# Fitting an antibody to a bacterial GNAT family acetyltransferase

A histidine stands where a loop turns into a helix on our target, a bacterial GNAT family acetyltransferase. The surface around it is the site for our binder, an antibody Fv.

Target sequence: MVPLSPFTISTDPARLDVAAVHRYLSEESYWARHIPYDTVARALANSLCFGAYAPDGRLAGFARVVTDRATFAWLCDVFVLPEFRGRGLSKQLVSTVLAHPDLQNLRRHLLATLDAHTLYQQHGYTPLKNTERWLEIAHPNPYPGP

Starting design: VH: QVQLQESGPGLVKPSETLSLTCTVSGFSLGFRSVHWVRQAPGKGLEWLGVIDTDEDTLYNTPFTSRLTISVDTSKNQFSLKLSSVTAADTAVYYCAREDSMGFSHWGQGTLVTVSS VL: EIVLTQSPDFQSVTPKEKVTITCRASQSVYKYLHWYQQKPDQSPKLLIKHATELLSGIPSRFSGSGSGTDFTLTINSLEAEDAATYYCQQTYSPILTFGQGTKLEIK

A model of the two together, with the target as the first chain:
């Protein structure tokens, strides 16, 4: 029998520990350092959020999908809290996102990463083939520090 | 400034396990993964695998049965173990960091010789 | 697995000449092909990322071109310090691969 993961992954917003997500993004992440609480709360309320929970109910990991659940999904804010690293939880989170019923048959799943390209490619993501079709308005350093 | 440094014994006997450590500094935020690459004397570069600080791994196909890459995030140390070594495993071993796919930072490399 | 085949394996070159090294992929890697220089007893050094993007601090005599399966590294006016082995690398596939290398020596 294949061992079962000790983590439970849920999209129930009522279960989500928003303060724990904010603390990690603001204090530990390289991409969202100093993000305000109200910004995190608003983002989470308007996204499909995946919380991973340890058996005692604590948040162990997180992933967020910006999506219309019909055509497009942007995977972002994937993290595993330090205490729970080394147990395959990030693979389980990404697999659960890609298997979610509302995220099937989309035109595009998208993400950006600094240095985990190969690891996401194991899940079927590929590099962009036609980068010239993508345009952005970027605001570097949007969250001023103390 | 990103720095990587390999360390470990330079001599390993056949059939034993090669063990190396890569110590990484200059990554206070944003550090996610380390690649391992080797180069046999006079030969080309061979990618071995990758690990992130969440211990997700991917190994090059010939090494899936012998290679283990691990991380100790408290020490910013990545480890490589290659079991059942032969003379064919004699090489300089590098750790490297990617930046948007290109390997922009490399350790100095450490030579491991497999000899009786 | 995506195989990268470089040409030539070895070339003896004269300073100030133009040198061209090719890399052919067994299937399309789009622009996800990178070039490295390795001098004796040194670690590889990234020169060009994504086929054509010259890294900061790399001399402008180096350039890259190509997409898909056929790629070229060009050194427009060779200098003695360019004697080295050059490797292409693809990162389109999750299993990363390098070409076998092209060694340049000065006549």
């Amino acid at each position: 029998m294949v061992p079962l993961s000790p983590f439970t992954i849920s999209t129930d917003p009522a279960r989500l520990d928003v303060a724990a997500v904010h603390r990690y993004l603001s204090e530990e992440s390289y991409w969202a350092r100093h993000i305000p609480y109200d910004t995190v709360a608003r983002a989470l309320a308007n996204s499909l959020c995946f919380g991973a929970y340890a058996p005692d109910g604590r948040l162990a990991g997180f992933a967020r999908v910006v999506t219309d659940r019909a055509t497009f999904a942007w995977l972002c804010d994937v993290f595993v809290l330090p205490e729970f690293r080394g147990r395959g939880l990030s693979k389980q989170l990404v697999s659960t996102v890609l298997a979610h019923p509302d995220l099937q048959n989309l035109r595009r799943h998208l993400l950006a990463t600094l240095d985990a390209h190969t690891l996401y490619q194991q899940h079927g993501y590929t590099p962009l083939k036609n980068t010239e079709r993508w345009l952005e308005i970027a605001h570097p350093n949007p969250y001023p520090g103390p | 400034q990103v720095q990587l440094q390999e360390s470990g014994p330079g001599l390993v006997k056949p059939s034993e396990t090669l063990s190396l450590t890569c110590t990484v500094s200059g990554f206070s935020l944003g550090f996610r993964s380390v690649h391992w690459v080797r180069q046999a004397p006079g030969k080309g570069l061979e990618w071995l695998g990758v690990i992130d600080t969440d211990e997700d791994t991917l190994y090059n196909t010939p090494f899936t049965s012998r290679l283990t890459i691990s991380v100790d995030t408290s020490k910013n140390q990545f480890s490589l173990k290659l079991s059942s070594v032969t003379a064919a495993d004699t090489a300089v071993y590098y750790c490297a960091r990617e930046d948007s796919m290109g390997f922009s930072h490399w350790g100095q490399g450490t030579l491991v010789t497999v000899s009786s | 697995e995506i195989v990268l085949t470089q040409s030539p394996d070895f070339q003896s070159v004269t300073p100030k000449e133009k040198v061209t090294i090719t890399c052919r992929a067994s299937q399309s890697v789009y622009k996800y092909l990178h070039w490295y220089q390795q001098k004796p007893d040194q670690s590889p050094k990234l020169l060009i990322k994504h086929a054509t993007e010259l890294l900061s601090g790399i001399p402008s005599r180096f350039s890259g071109s190509g997409s898909g399966t056929d790629f070229t590294l060009t050194i427009n006016s060779l200098e003695a310090e360019d004697a080295a082995t050059y490797y292409c690398q693809q990162t389109y596939s999750p299993i990363l691969t390098f070409g076998q290398g092209t060694k340049l020596e000065i006549k």

Every structure and effect here comes from computational prediction, not measurement. Numbering is sequential along each chain. Binder residues are marked heavy or light, and unmarked residues are the target's. Each mutant is built on the template, the best design so far.

## The rim and the central helix

Problem: The backbone of heavy Ser100 hydrogen-bonds to that of Leu114, and light Tyr30 rests against Lys129. Would heavy S100A + light Y30R leave binding unaffected?

Solution: No, predicted binding drops sharply, and the mutant cannot be placed reliably on the target. An arginine beside Lys129 may be repelled, though the two changes cannot be separated.

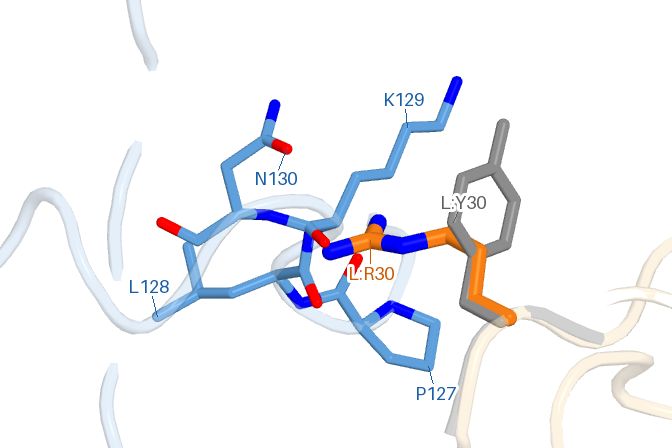
Light Y30R, laid onto the earlier pose near target Pro127 to Asn130, with the old side chain gray, the new one orange and target residues blue. The close-ups each come from a single predicted structure, whose polar contacts are dashed; only those that persist from model to model count as bonds in the text.

Problem: Heavy Asp52 lies against Leu119. Is heavy D52Y better, worse or the same for binding?

Solution: Better, by prediction, and it becomes the template. The tyrosine contacts Ala116 and Leu119 and hydrogen-bonds to Thr118 and the Leu119 backbone. A ring with a polar tip probably suits this partly greasy patch better than a carboxylate.

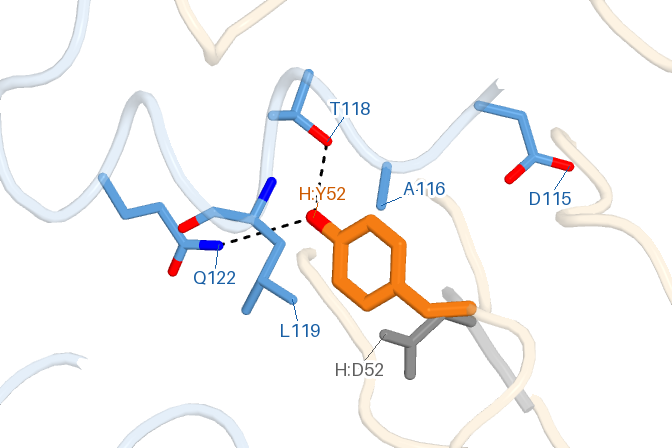
Heavy D52Y with target Ala116, Thr118 and Leu119.

Problem: Heavy Asp56 hydrogen-bonds to the Gly88 backbone, and light Pro94 touches Thr118 and Gln121. Heavy D56H + light P94Q: good idea or bad?

Solution: Bad; modelled binding falls steeply, with no dependable pose. Either larger side chain might crowd its neighbours.

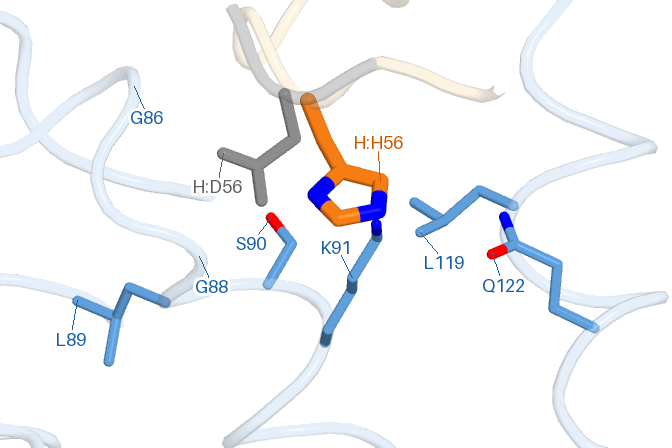
Heavy D56H, laid onto the earlier pose near target Gly88, Ser90 and Lys91.

Problem: Heavy Ser33 hydrogen-bonds to Asp115, and heavy Asp56 to Gly88. Heavy Leu58 touches Gln122, while light Ser93 grazes Gln121. Does heavy S33N + D56N + L58D + light S93G retain, exceed or fall short of the template's binding?

Solution: It is predicted to fall far short. Several polar contacts may be disturbed, but without a trustworthy pose we cannot single out a cause.

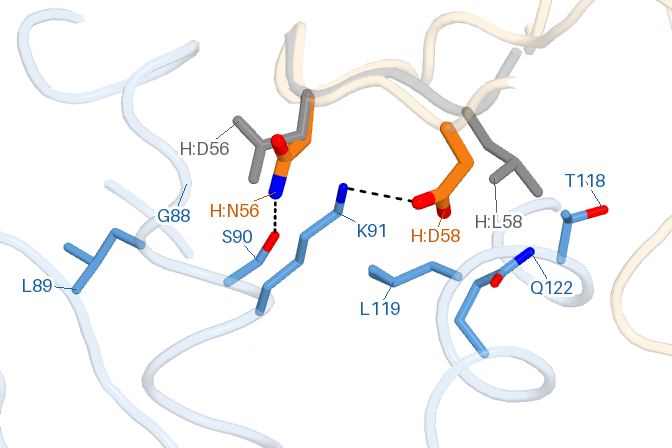
Heavy D56N + L58D with target Gly88, Lys91 and Gln122.

## Heavy CDR-H2 and its neighbours

Problem: Heavy Tyr52 touches Ala116 and hydrogen-bonds to Thr118 and the Leu119 backbone. Is it true that heavy Y52F leaves binding unaffected?

Solution: No, computed binding drops. Phenylalanine touches all three residues but makes neither hydrogen bond. Since only the hydroxyl is removed, its bonds probably supply part of tyrosine's advantage.

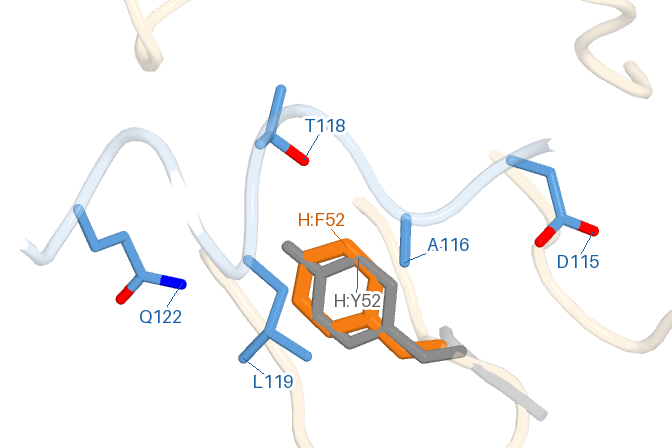
Heavy Y52F with target Ala116, Thr118 and Leu119.

Problem: Heavy Glu55 leans on Arg85, and light Lys31 hydrogen-bonds to Thr131. Is heavy E55G + light K31N better, worse or the same?

Solution: Far worse in the prediction, which finds no convincing arrangement. Shortening both side chains may release two separate parts of the site.

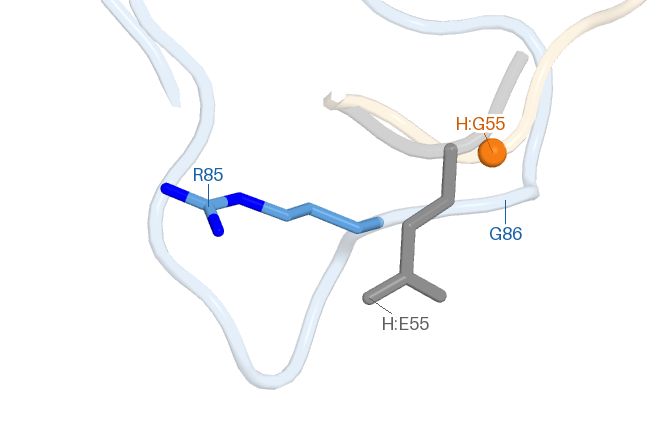
Heavy E55G with target Arg85 and Gly86.

Problem: Heavy Leu58 sits against Gln122. Is heavy L58F a good idea or a bad one?

Solution: Neither, really. Predicted binding holds steady, and the template stays. The ring meets the same glutamine, apparently doing much the same job as leucine.

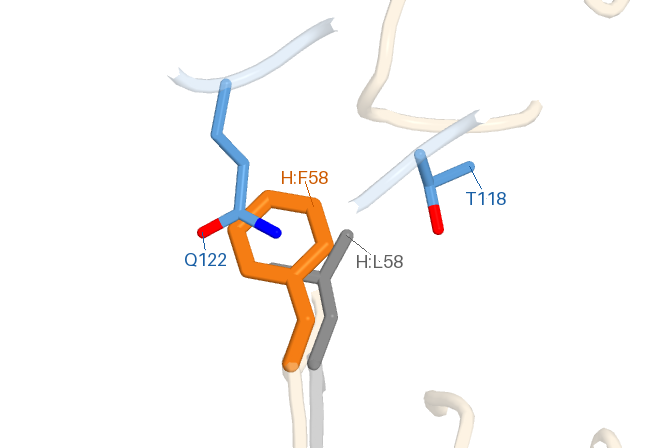
Heavy L58F with target Thr118 and Gln122.

Problem: Heavy Asp54 touches Val80, hydrogen-bonds to Ser90 and pairs its backbone with that of Gly86. Does heavy D54G retain, exceed or fall short of the template's binding?

Solution: Its computed binding falls far short. The backbone bond survives, but the Val80 and Ser90 contacts vanish. The side chain seems to be an anchor, and glycine may also loosen the loop.

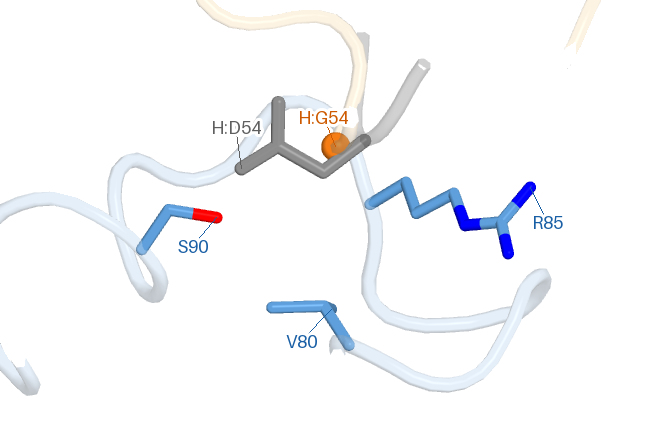
Heavy D54G with target Val80, Arg85 and Ser90.

## Across the heavy-chain loops

Problem: Heavy Leu29 grazes target Tyr30, and heavy Glu98 touches Asp115 and hydrogen-bonds to His117. Heavy Asp99 has no steady partner, while heavy Ser100 now only brushes Leu114 and His117. Would heavy L29R + E98Y + D99L + S100D leave binding unaffected?

Solution: No, predicted binding rises, and all four changes enter the template. Heavy Arg29 hydrogen-bonds to the backbones of target Ser29 and Tyr30, despite the like charge of nearby Arg33. Heavy Tyr98 lies against His117, heavy Leu99 meets Leu114, and heavy Asp100 forms a backbone bond with Leu114. Fuller packing and added backbone bonds plausibly help, but no single change can claim the gain.

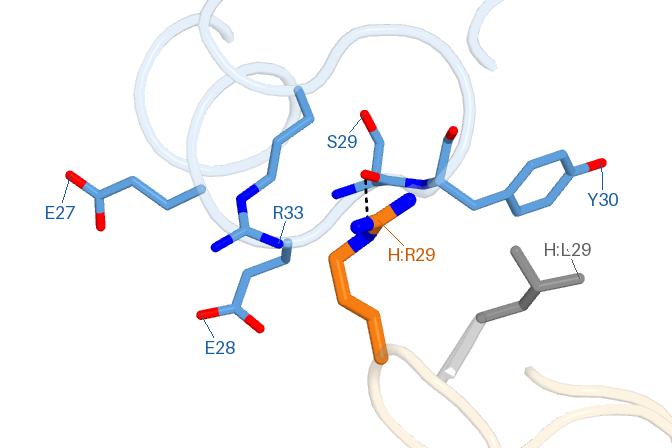
Heavy L29R near target Ser29, Tyr30 and Arg33, with the old binder laid onto the new pose.

Problem: Heavy Asp56 bonds to the Gly88 backbone, and light Pro94 nestles among Thr118, Gln121 and Gln122. Heavy D56Q + light P94Y: good idea or bad?

Solution: Bad; binding is expected to drop greatly. Heavy Gln56 leaves Gly88 for Lys91, while light Tyr94 keeps proline's partners. The lost hydrogen bond, the added bulk or both could be responsible.

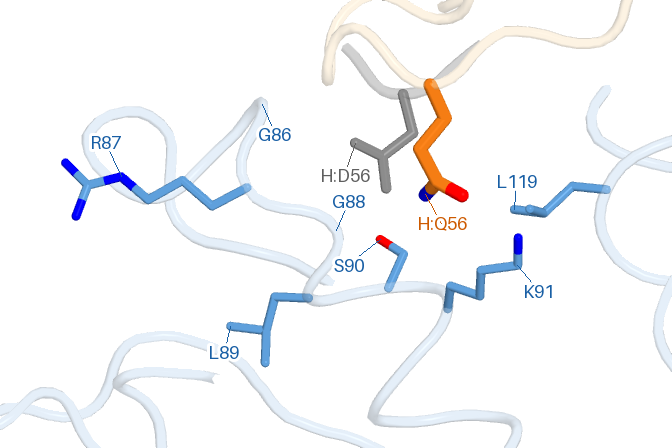
Heavy D56Q with target Arg87, Gly88 and Lys91.

Problem: Heavy Arg29 bonds to target Ser29 and Tyr30, and heavy Tyr52 to Thr118, Leu119 and now Gln122. Heavy Thr53 skims Arg85, and light Pro94 rests on the central helix. Does heavy R29D + Y52V + T53E + light P94H retain, exceed or fall short of the template's binding?

Solution: It falls short in the model. Heavy Asp29 gains a salt bridge to Arg33 and light His94 keeps the helix contacts, but heavy Val52 and heavy Glu53 hardly reach the target. The new charge pair apparently cannot repay the lost hydrogen bonds and packing.

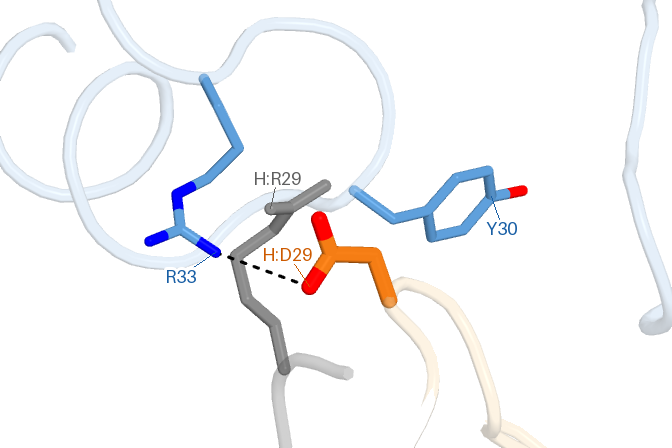
Heavy R29D near target Tyr30 and Arg33, with the old binder laid onto the new pose.

Problem: Heavy Glu55 still lies against Arg85. Is heavy E55G alone better, worse or the same?

Solution: Worse, by computation. Glycine gives up Arg85 and only brushes Gly86. Glutamate probably offers both packing and a complementary charge, and may keep the loop firmer.

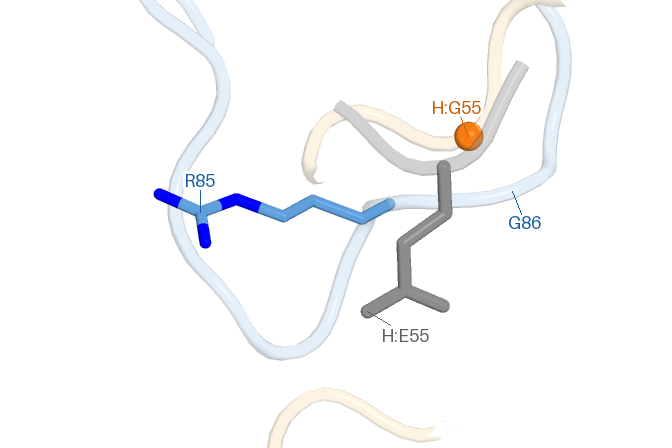
Heavy E55G beside target Arg85 and Gly86.

## Around Thr118, Gln121 and Gln122

Problem: Light Pro94 contacts Thr118, Gln121 and Gln122. Is light P94L a good idea or a bad one?

Solution: Bad; predicted binding drops. Leucine touches the same residues, so its contacts do not explain the loss. Its bulk may shift the antibody, since heavy Tyr52 loses its Gln122 bond and heavy Glu55 leaves Arg85.

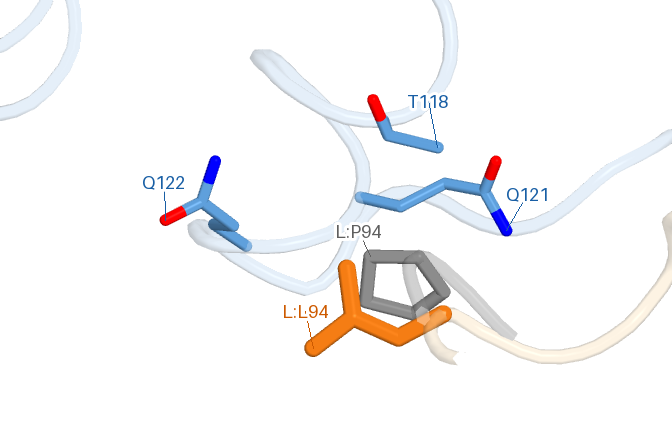
Light P94L with target Thr118, Gln121 and Gln122.

Problem: Light Thr52 has no lasting target contact, and light Pro94 sits on those same helix residues. Does light T52S + P94A retain, exceed or fall short of the template's binding?

Solution: It is predicted to retain it, and neither change is adopted. Alanine keeps proline's partners, suggesting that a small side chain suffices.

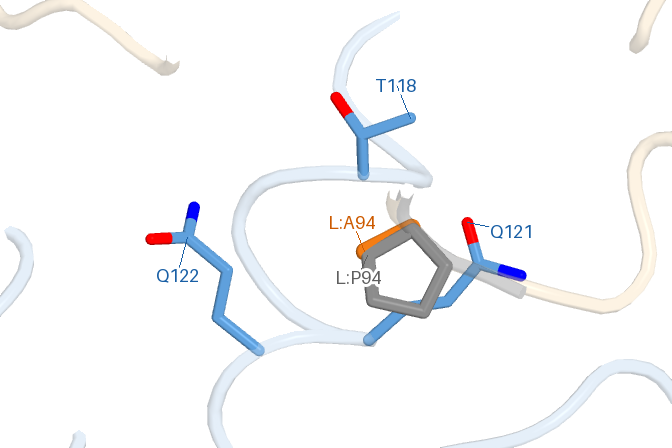
Light P94A with target Thr118, Gln121 and Gln122.

Problem: Heavy Ser33 bonds to the Asp115 backbone, and heavy Leu58 touches Gln122. Light Tyr32 covers Pro127 and bonds to the Leu128 backbone, while light Tyr92 covers Thr126 and Pro127. Would heavy S33T + L58I + light Y32F + Y92R leave binding unaffected?

Solution: No, modelled binding drops. Both heavy positions keep their partners, but light Phe32 loses Leu128, and light Arg92 keeps only a backbone bond to Gln121. A poorer fit around Pro127 is a plausible cause, though not isolated here.

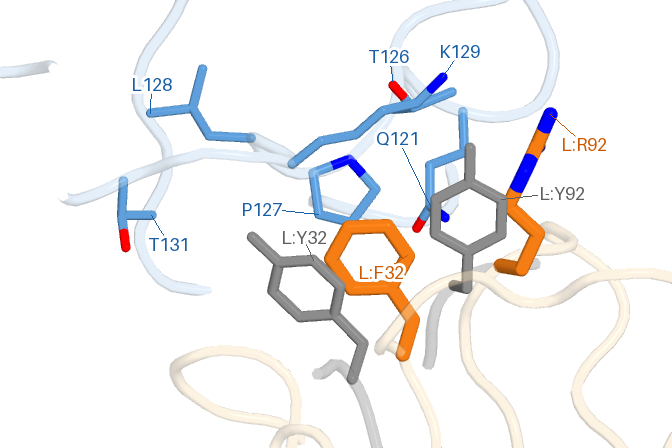
Light Y32F + Y92R with target Gln121, Thr126, Pro127 and Leu128.

Problem: Heavy Leu58 and light Pro94 both touch Gln122, and the proline also meets Thr118 and Gln121. Is heavy L58F + light P94A better, worse or the same?

Solution: Better in the prediction, so the pair joins the template. Heavy Phe58 meets Gln122, and light Ala94 meets both glutamines. Elsewhere, heavy Ser33 gains a hydrogen bond to Asp115, and heavy Asp56 one to the Arg87 backbone. Each change appeared earlier in a neutral mutant, so the larger and smaller side chains may complement each other, although heavy L58F was then on an older template.

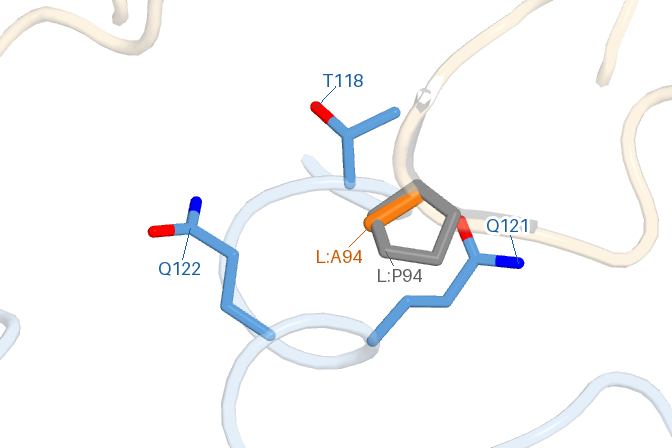
Light P94A beside target Thr118, Gln121 and Gln122.

Problem: Heavy Arg29 now bonds to the Glu27 backbone and touches Glu28 and Arg33. Heavy Tyr52 bonds to Thr118, Leu119 and Gln122. Heavy R29A + Y52R: good idea or bad?

Solution: Bad; computed binding drops. Heavy Ala29 scarcely reaches the target. Heavy Arg52 still touches Ala116 and Leu119 but trades tyrosine's hydrogen bonds for one to Ser90. Losses at either position could matter.

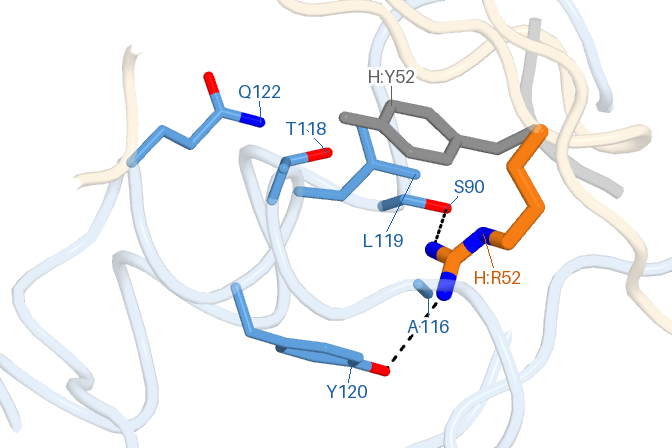
Heavy Y52R with target Ser90, Ala116, Thr118, Leu119 and Gln122.

## The whole interface

The best design carries heavy L29R + D52Y + L58F + E98Y + D99L + S100D + light P94A. It is predicted to bind far better than the start, with a confidently modelled interface.

Final design: VH: QVQLQESGPGLVKPSETLSLTCTVSGFSRGFRSVHWVRQAPGKGLEWLGVIYTDEDTFYNTPFTSRLTISVDTSKNQFSLKLSSVTAADTAVYYCARYLDMGFSHWGQGTLVTVSS VL: EIVLTQSPDFQSVTPKEKVTITCRASQSVYKYLHWYQQKPDQSPKLLIKHATELLSGIPSRFSGSGSGTDFTLTINSLEAEDAATYYCQQTYSAILTFGQGTKLEIK

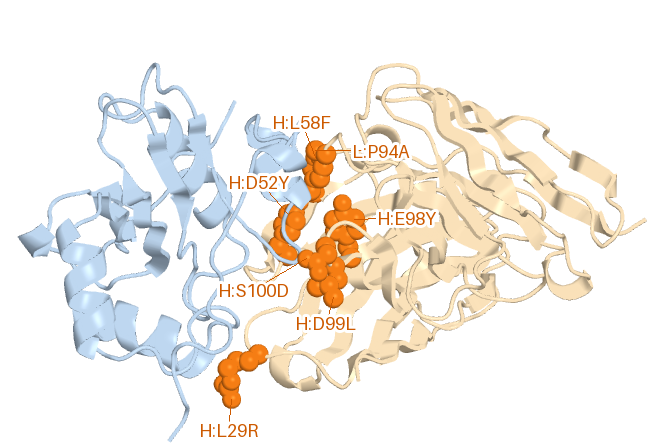
The final complex, with the target pale blue, the binder pale orange and side chains that differ from the start as orange spheres.

What does this target want? Most clearly, the predictions favor tyrosine at heavy 52, offering a ring to Ala116 and Leu119 and a hydroxyl for hydrogen bonds. Beside it they favor an acidic run: heavy Asp54 for Val80 and Ser90, heavy Glu55 for Arg85 and, less certainly, heavy Asp56 for the Arg87 and Gly88 backbones.

On the evidence of grouped changes, they also favor heavy Tyr98 against His117, heavy Leu99 and heavy Asp100 along Leu114, and a long hydrogen-bond donor at heavy 29. Tyrosines suit light 32 and light 92 around Pro127, and heavy Phe58 pairs well with a small light Ala94 at Gln122.

The predictions discourage glycine at heavy 54 or 55, removing the hydroxyl at heavy 52, and bulk at light 94. Every mutant that replaces heavy Asp56 is also predicted to bind far worse, though always with other changes alongside.